The starting design was an antibody Fv directed at a chromo shadow domain-containing protein from Steinernema hermaphroditum. All structures and binding effects were computed, not measured.

Target sequence: MVDPSEYGVANGQILEEIVGVSGVTGELVAVVKYRSGVIEAVPTEVVRVYYPIELIAFYENHLRVAPPQAPEAPEAPAA

Starting design: VH: EVKLEESGAELVRPGASVTLSCAASGYTFTKYAIHWVKQPPVGGLEWIGTLDPKNGNTAYNQNFKGRATLTADKSSSTAYMELRSLTSEDSAVYYCTRALHLAIPGYYPGALAYWGQGTSVTVSS VL: DIQMTQSPSSLSASLGGKVTITCQSSQDVGIHLGWYQHKPGKGPRLLIHYIKYPYPDIPSRFSGSGSGRDYSFSISNLEPEDTATYYCLQVYSRSNTFGAGTKLELK

The two are predicted to dock like this:
Amino acid sequence: MVDPSEYGVANGQILEEIVGVSGVTGELVAVVKYRSGVIEAVPTEVVRVYYPIELIAFYENHLRVAPPQAPEAPEAPAA
Amino acid sequence: EVKLEESGAELVRPGASVTLSCAASGYTFTKYAIHWVKQPPVGGLEWIGTLDPKNGNTAYNQNFKGRATLTADKSSSTAYMELRSLTSEDSAVYYCTRALHLAIPGYYPGALAYWGQGTSVTVSS
Amino acid sequence: DIQMTQSPSSLSASLGGKVTITCQSSQDVGIHLGWYQHKPGKGPRLLIHYIKYPYPDIPSRFSGSGSGRDYSFSISNLEPEDTATYYCLQVYSRSNTFGAGTKLELK
Repeated sequence: MVDPSEYGVANGQILEEIVGVSGVTGELVAVVKYRSGVIEAVPTEVVRVYYPIELIAFYENHLRVAPPQAPEAPEAPAA
Repeated sequence: EVKLEESGAELVRPGASVTLSCAASGYTFTKYAIHWVKQPPVGGLEWIGTLDPKNGNTAYNQNFKGRATLTADKSSSTAYMELRSLTSEDSAVYYCTRALHLAIPGYYPGALAYWGQGTSVTVSS
Repeated sequence: DIQMTQSPSSLSASLGGKVTITCQSSQDVGIHLGWYQHKPGKGPRLLIHYIKYPYPDIPSRFSGSGSGRDYSFSISNLEPEDTATYYCLQVYSRSNTFGAGTKLELK
């Protein structure tokens, strides 16, 4: 269980942007920019407690829907 | 004010070992990874490895695996790099650097924002 | 290990001009790429992180872009202080990788 108290989201920082989400060794981490200009790497399990709607919107904007017949390589953007 | 103070210049013989230190201040030492970087006199920067001071977890550049050991002493807020079996190719300036972000288990953010002044190591016979 | 191919290895440019340096990764590193300046006798300096975001107090004439496996870094309105070696660094994998560097000289 990750302690949220060390991250800017729990300490008065206001989310401006989710820059990206990545999973290096199975851990999903969001890179976030606050309105202060600070950029922080925050586990997504923390982000979804404080900014669930914004995280969902990020995922929706980066989803890739494959065509029914496409053998094509996925077009998903990086983070 | 994050500060990383590295140990002084080293003159060593081939085949010996050296241990470099990096004393951290101005932040909570155990919350951020420490990385080490080599600057040879000719050629470019080379990443050596990273250490998470909280749990001792490390990752190494393949070129240094088995020759470099990264450790930390939490009580003195000091990171160490031992480099063994030195050759003239190890003559370089070595930097410690702190990751920008809080360390996350399984993820060592490598944006390298804070740098020590460097330690010169000269390997000569 | 992820390999980073940086081009060119050296550049000469005029004051007030613009240069562009590129890095190509052996695999997609997502947003996990930064650009560093290194001058003799000093520690490296983080300029740009997460492809395009300047670190605090970095002049706006430094910029970055890219996606997939292809990343670019540009310096506009070149000044004498920009003489340095520039590096990309991928931090996507646990084993980080610098590009080989680009030595920039102003003439």

Binder residues are marked HC (heavy chain) or LC (light chain), and unmarked residues belong to the target. Numbering is sequential along each chain.

The Fv sat mainly against the target's strands. CDR-H3 reached across V24, V29 and I39 through P43, while the light chain covered V19, V31 and I39. Polar contacts joined HC K31 to helical E6, LC H32 to S22 and LC Y53 to E17.

## Trial 1

HC K31->Y replaced the CDR-H1 lysine salt-bridged to E6, and HC G106->L replaced a CDR-H3 glycine whose backbone hydrogen-bonded to T25. When these were put into the binder, predicted affinity fell.

The tyrosine lay against E6 but could not pair with its charge, and the leucine made no stable contact. HC Y108 gained V29, while HC I104 lost V29 and P43 and HC Y107 lost V29. The missing salt bridge or the disturbed loop packing could have been responsible.

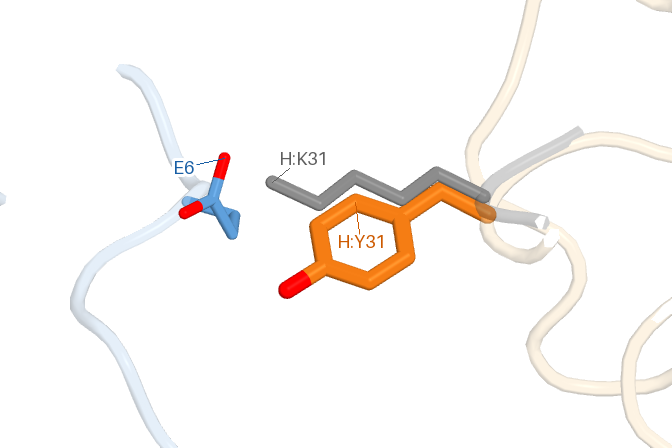
HC K31->Y beside target E6, with the old side chain in gray, the new one in orange and the target in blue. These views use one predicted model apiece and draw its polar contacts as dashes; some don't hold up in repeat predictions, and the text doesn't count them.

## Trial 2

HC G106->S, at the T25 contact, was combined with LC Y53->F and LC Y92->W. In CDR-L2, LC Y53 had hydrogen-bonded to E17 and packed against V19, K33 and I39; in CDR-L3, LC Y92 had grazed V24. The model showed looser binding than for the current lead.

Phenylalanine kept the packing but lacked the hydroxyl for E17. Tryptophan settled on V24, and serine only brushed E27. The pose shifted, giving CDR-H3 contacts with V2, Y7 and S22 while HC I104 and HC Y107 again left V29. The new contacts apparently did not compensate.

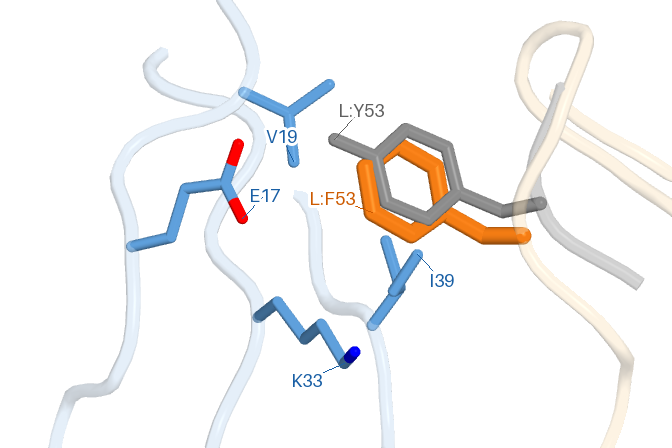
LC Y53->F with target E17, V19, K33 and I39.

## Trial 3

HC H101->D altered a CDR-H3 histidine that hydrogen-bonded to the I39 backbone and lay along I39, E40 and A41. LC G30->E altered a CDR-L1 position without stable contacts. The variant was predicted to bind more loosely than the current lead.

Aspartate touched only A41, bonding to its backbone, and glutamate bonded to S22. Reduced packing or two extra negative charges near an acidic target may have outweighed these bonds.

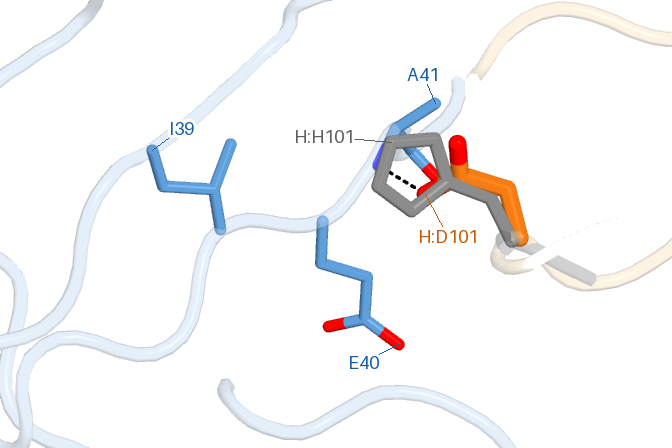
HC H101->D with target I39, E40 and A41.

## Trial 4

HC L102->I changed the CDR-H3 leucine resting on E6 and Y7, and LC Y53->M changed the tyrosine bonded to E17. With both in place, predicted affinity dropped sharply.

Isoleucine, which branches closer to the backbone, kept E6 but lost Y7. Methionine retained V19, K33 and I39 without the E17 bond. Conserving hydrophobicity alone seemed insufficient.

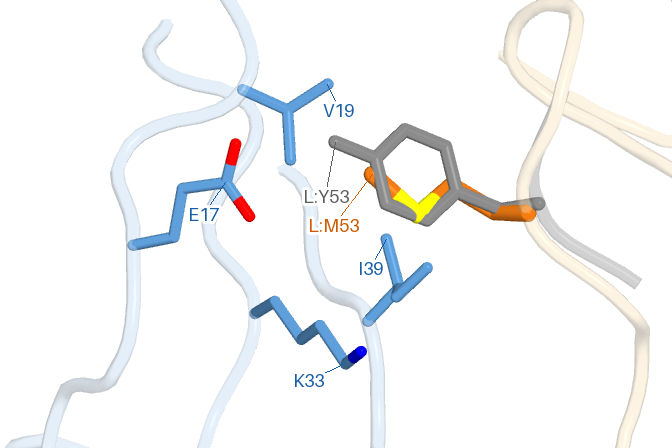
LC Y53->M with target E17, V19, K33 and I39.

## Trial 5

HC H101->V, at the I39 to A41 contact, accompanied LC D28->S and LC I31->L in CDR-L1. LC D28 had no stable contact, whereas LC I31 covered V19, G20 and V31. Introducing them gave much looser modelled binding.

No reliable pose emerged. Valine's side chain cannot hydrogen-bond to the strand edge, and leucine might have fitted the valine patch differently, but neither explanation could be checked.

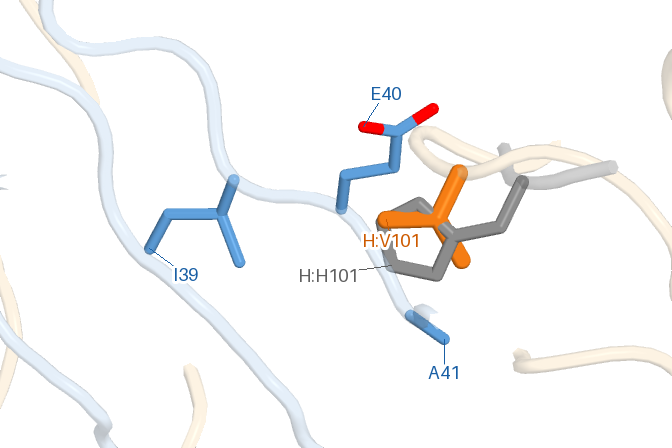
HC H101->V with target I39, E40 and A41.

## Trial 6

HC P105->V replaced a CDR-H3 proline that grazed E27, and LC Y53->W enlarged the ring contacting E17, V19, K33 and I39. Binding was computed to be weaker than that of the current lead.

Valine only skimmed T25 and E27. Tryptophan kept K33 and I39 but lost V19 and the E17 bond, suggesting that the larger ring fitted less well.

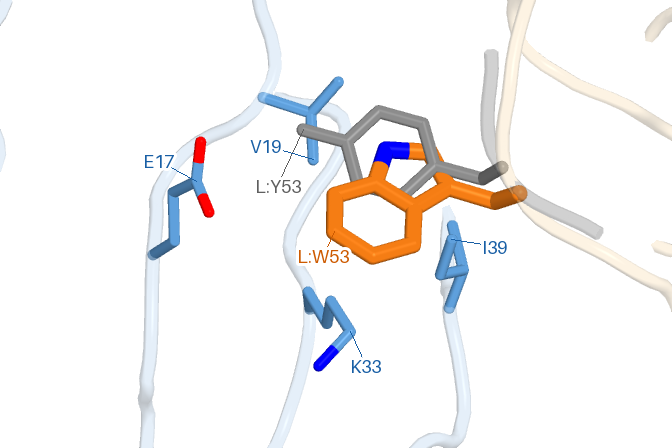
LC Y53->W with target E17, V19, K33 and I39.

## Trial 7

The substitutions were HC L100->T, at a CDR-H3 position without stable contacts, HC L102->K, at the E6 and Y7 contact, and LC H32->Y, at the CDR-L1 hydrogen bond to S22. Once they were added, predicted affinity declined.

Threonine stayed unengaged, and tyrosine packed against S22 without bonding. Lysine bonded to the E6 backbone but formed no salt bridge. Like isoleucine earlier, it lost Y7, which may have mattered in both cases.

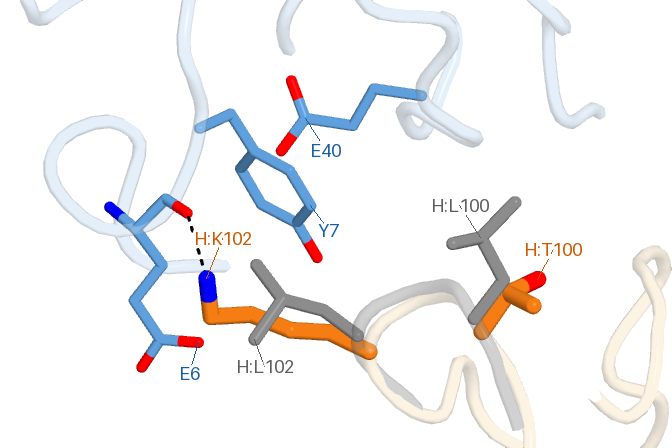
HC L102->K and HC L100->T with target E6, Y7 and E40.

## Trial 8

HC Y107->W enlarged the CDR-H3 ring on V24 and V29, LC Y53->K replaced the E17 partner, and LC R94->W changed a CDR-L3 residue without stable contacts. The prediction was far looser binding.

The complex could not be modelled with confidence. Lysine might have paired with E17, but it also brought a positive charge toward K33 and removed an aromatic surface. Either tryptophan could have contributed too.

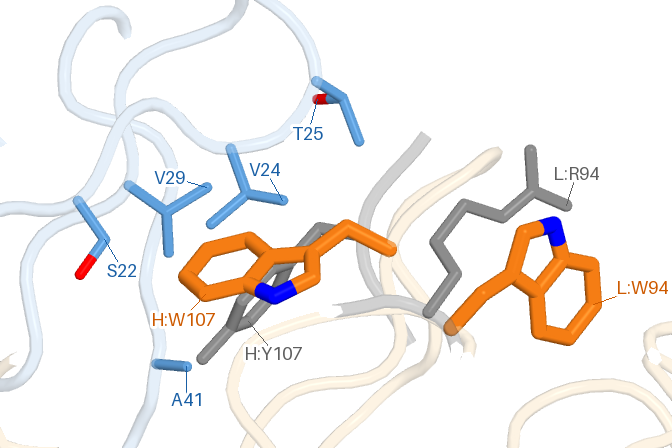
HC Y107->W and LC R94->W with target S22, V24, T25, V29 and A41.

## Trial 9

HC G110->S in CDR-H3 and LC G30->D in CDR-L1 replaced two glycines, neither in stable contact with the target. The variant was predicted to bind more tightly than the current lead, and both substitutions were carried forward.

Serine made no stable contact, aspartate just reached S22, and HC H101 stopped packing against I39. These contacts did not explain the gain, although replacing glycines may have steadied the loops.

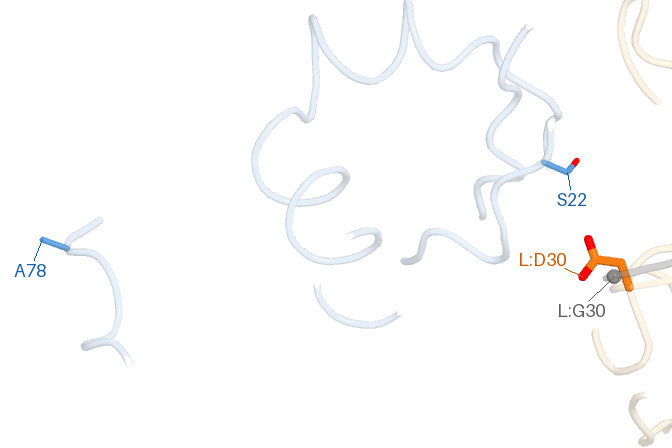
LC G30->D with target S22 and A78.

## Trial 10

HC H101->D was tried with HC P109->R in CDR-H3 and LC H32->F. In the current lead, HC H101 rested on A41, HC P109 rested on V24, and LC H32 only grazed S22. When the three were put in, predicted affinity rose, and all were kept.

Aspartate bonded to the A41 backbone, arginine bonded to S22, and phenylalanine packed against S22. The HC G106 bond to T25 disappeared. Arginine may have offset the added negative charge. Because HC H101->D also appeared in the less favorable trial 3, its value probably depended on context, or its companions supplied the gain.

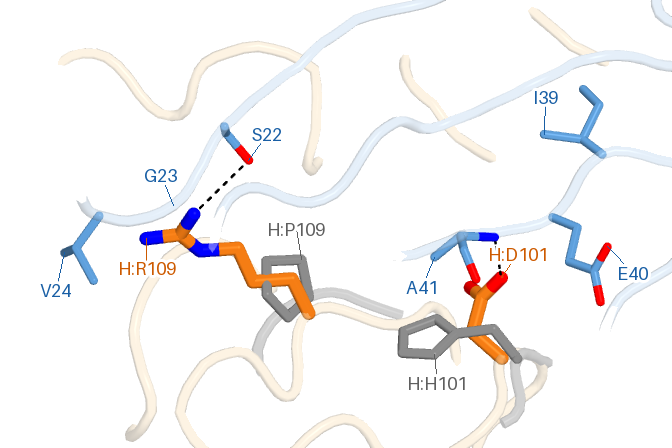
HC H101->D and HC P109->R with target S22, G23, V24, I39, E40 and A41.

## Trial 11

HC Y107->L and LC Y53->I made two tyrosines aliphatic; the first had contacted V29 and the second E17, V19, K33 and I39. The model indicated much looser binding.

It found no dependable pose. Smaller side chains plausibly covered the strands less well, and isoleucine could not hydrogen-bond to E17.

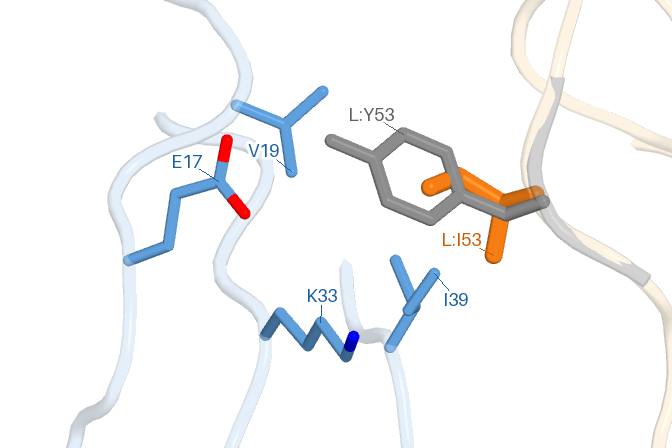
LC Y53->I, laid onto the earlier design's pose, with target E17, V19, K33 and I39.

## Trial 12

LC Y50->P and LC Y53->L changed both CDR-L2 tyrosines, which shared I39. LC Y50 also covered V31, and LC Y53 reached E17, V19 and K33. Computed binding was far weaker than for the current lead.

The placement of the Fv became uncertain. Losing both rings probably removed much of the light chain's binding surface, and proline may have distorted the loop.

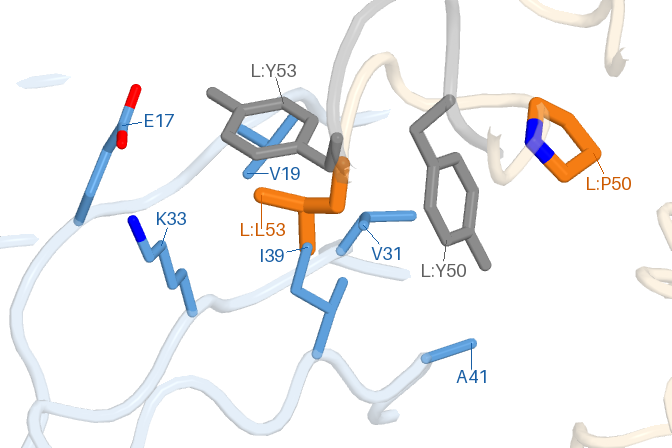
LC Y53->L and LC Y50->P, laid onto the earlier design's pose, with target E17, V19, V31, K33, I39 and A41.

## Trial 13

HC A103->I and HC A111->P replaced two CDR-H3 alanines that lacked stable target contacts. With these in the binder, predicted affinity increased, and the variant became the current lead.

Neither new residue engaged the target. However, HC Y107 gained A41, and HC Y108 and HC R109 gained V24, the arginine giving up its S22 bond. Branching and proline's rigidity may have shaped the loop so that these neighbors packed better.

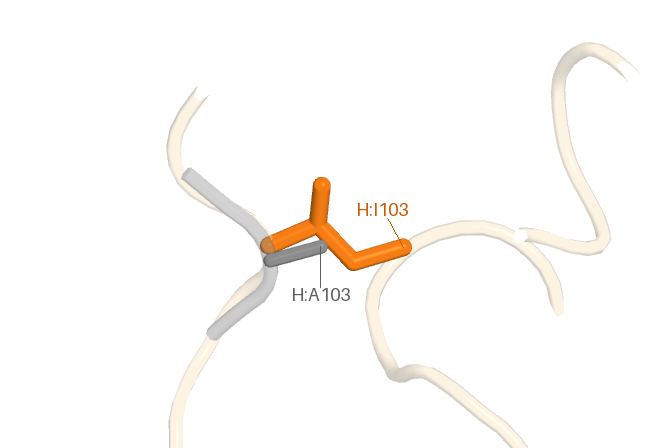
HC A103->I, with no target residue close enough to be drawn.

## Trial 14

HC K31->V replaced the salt-bridge partner of E6, and HC Y108->W enlarged the ring now resting on V24. Introducing them gave looser predicted binding.

Valine scarcely reached E6, and tryptophan held no stable contact. As in trial 1, the result was consistent with a useful salt bridge, although the loss of V24 packing could also explain it.

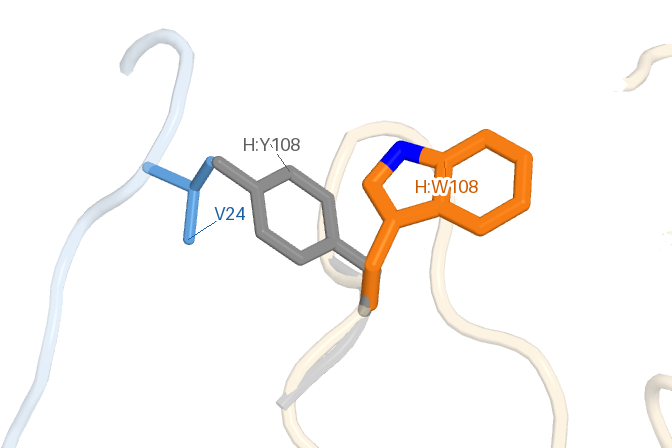
HC Y108->W with target V24.

## Trial 15

LC I31->D changed the isoleucine on V19 and V31, and LC F32->A shortened the side chain against S22. The variant was predicted to bind far more loosely than the current lead.

No pose was trustworthy. A carboxylate against two valines would be costly to bury, and alanine likely left a gap beside S22.

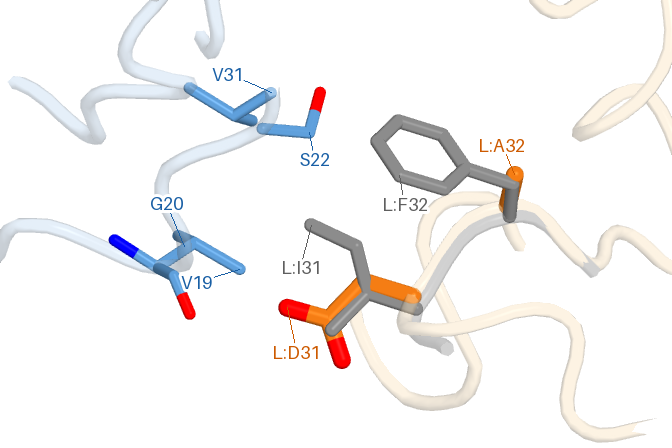
LC I31->D and LC F32->A, laid onto the earlier design's pose, with target V19, G20, S22 and V31.

## Final design and target preferences

The best design came from trial 13. It carried HC H101->D, HC A103->I, HC P109->R, HC G110->S, HC A111->P, LC G30->D and LC H32->F. Its interface was modelled confidently, and its predicted binding was far stronger than at the start.

Final design: VH: EVKLEESGAELVRPGASVTLSCAASGYTFTKYAIHWVKQPPVGGLEWIGTLDPKNGNTAYNQNFKGRATLTADKSSSTAYMELRSLTSEDSAVYYCTRALDLIIPGYYRSPLAYWGQGTSVTVSS VL: DIQMTQSPSSLSASLGGKVTITCQSSQDVDIFLGWYQHKPGKGPRLLIHYIKYPYPDIPSRFSGSGSGRDYSFSISNLEPEDTATYYCLQVYSRSNTFGAGTKLELK

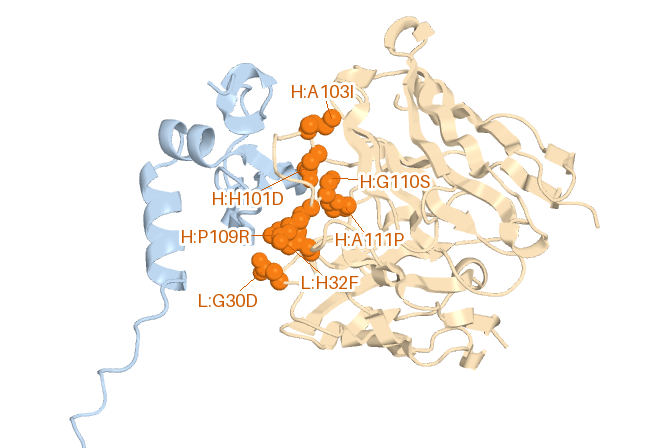
The whole final complex, with the target in pale blue, the binder in pale orange and side chains differing from the start as orange spheres.

The predictions favored hydrophobic and aromatic cover over the target's strands and adjoining loop. LC I31 and LC Y50 covered V19, V31 and I39, helped by framework LC H49, and LC F32 lay against S22. HC I104, HC Y107 and HC Y108 together covered V24, V29, A41 and P43, while HC L102 reached E6 and Y7.

The favored polar partners were a positive charge at HC K31 for E6, the LC Y53 hydroxyl for E17, and HC D101 and HC R109 for the A41 and G23 backbones. Changes at loop positions with little direct contact also accompanied predicted gains.

Every trial changed several residues, so individual effects remained inferences. With that limit, the predictions argued against replacing LC Y53, for which all six alternatives appeared in less favorable variants. They also disfavored losing the E6 salt bridge or the Y7 contact, pulling CDR-H3 off V29, swapping interface tyrosines for tryptophan or aliphatic residues, and placing charge against V19 and V31.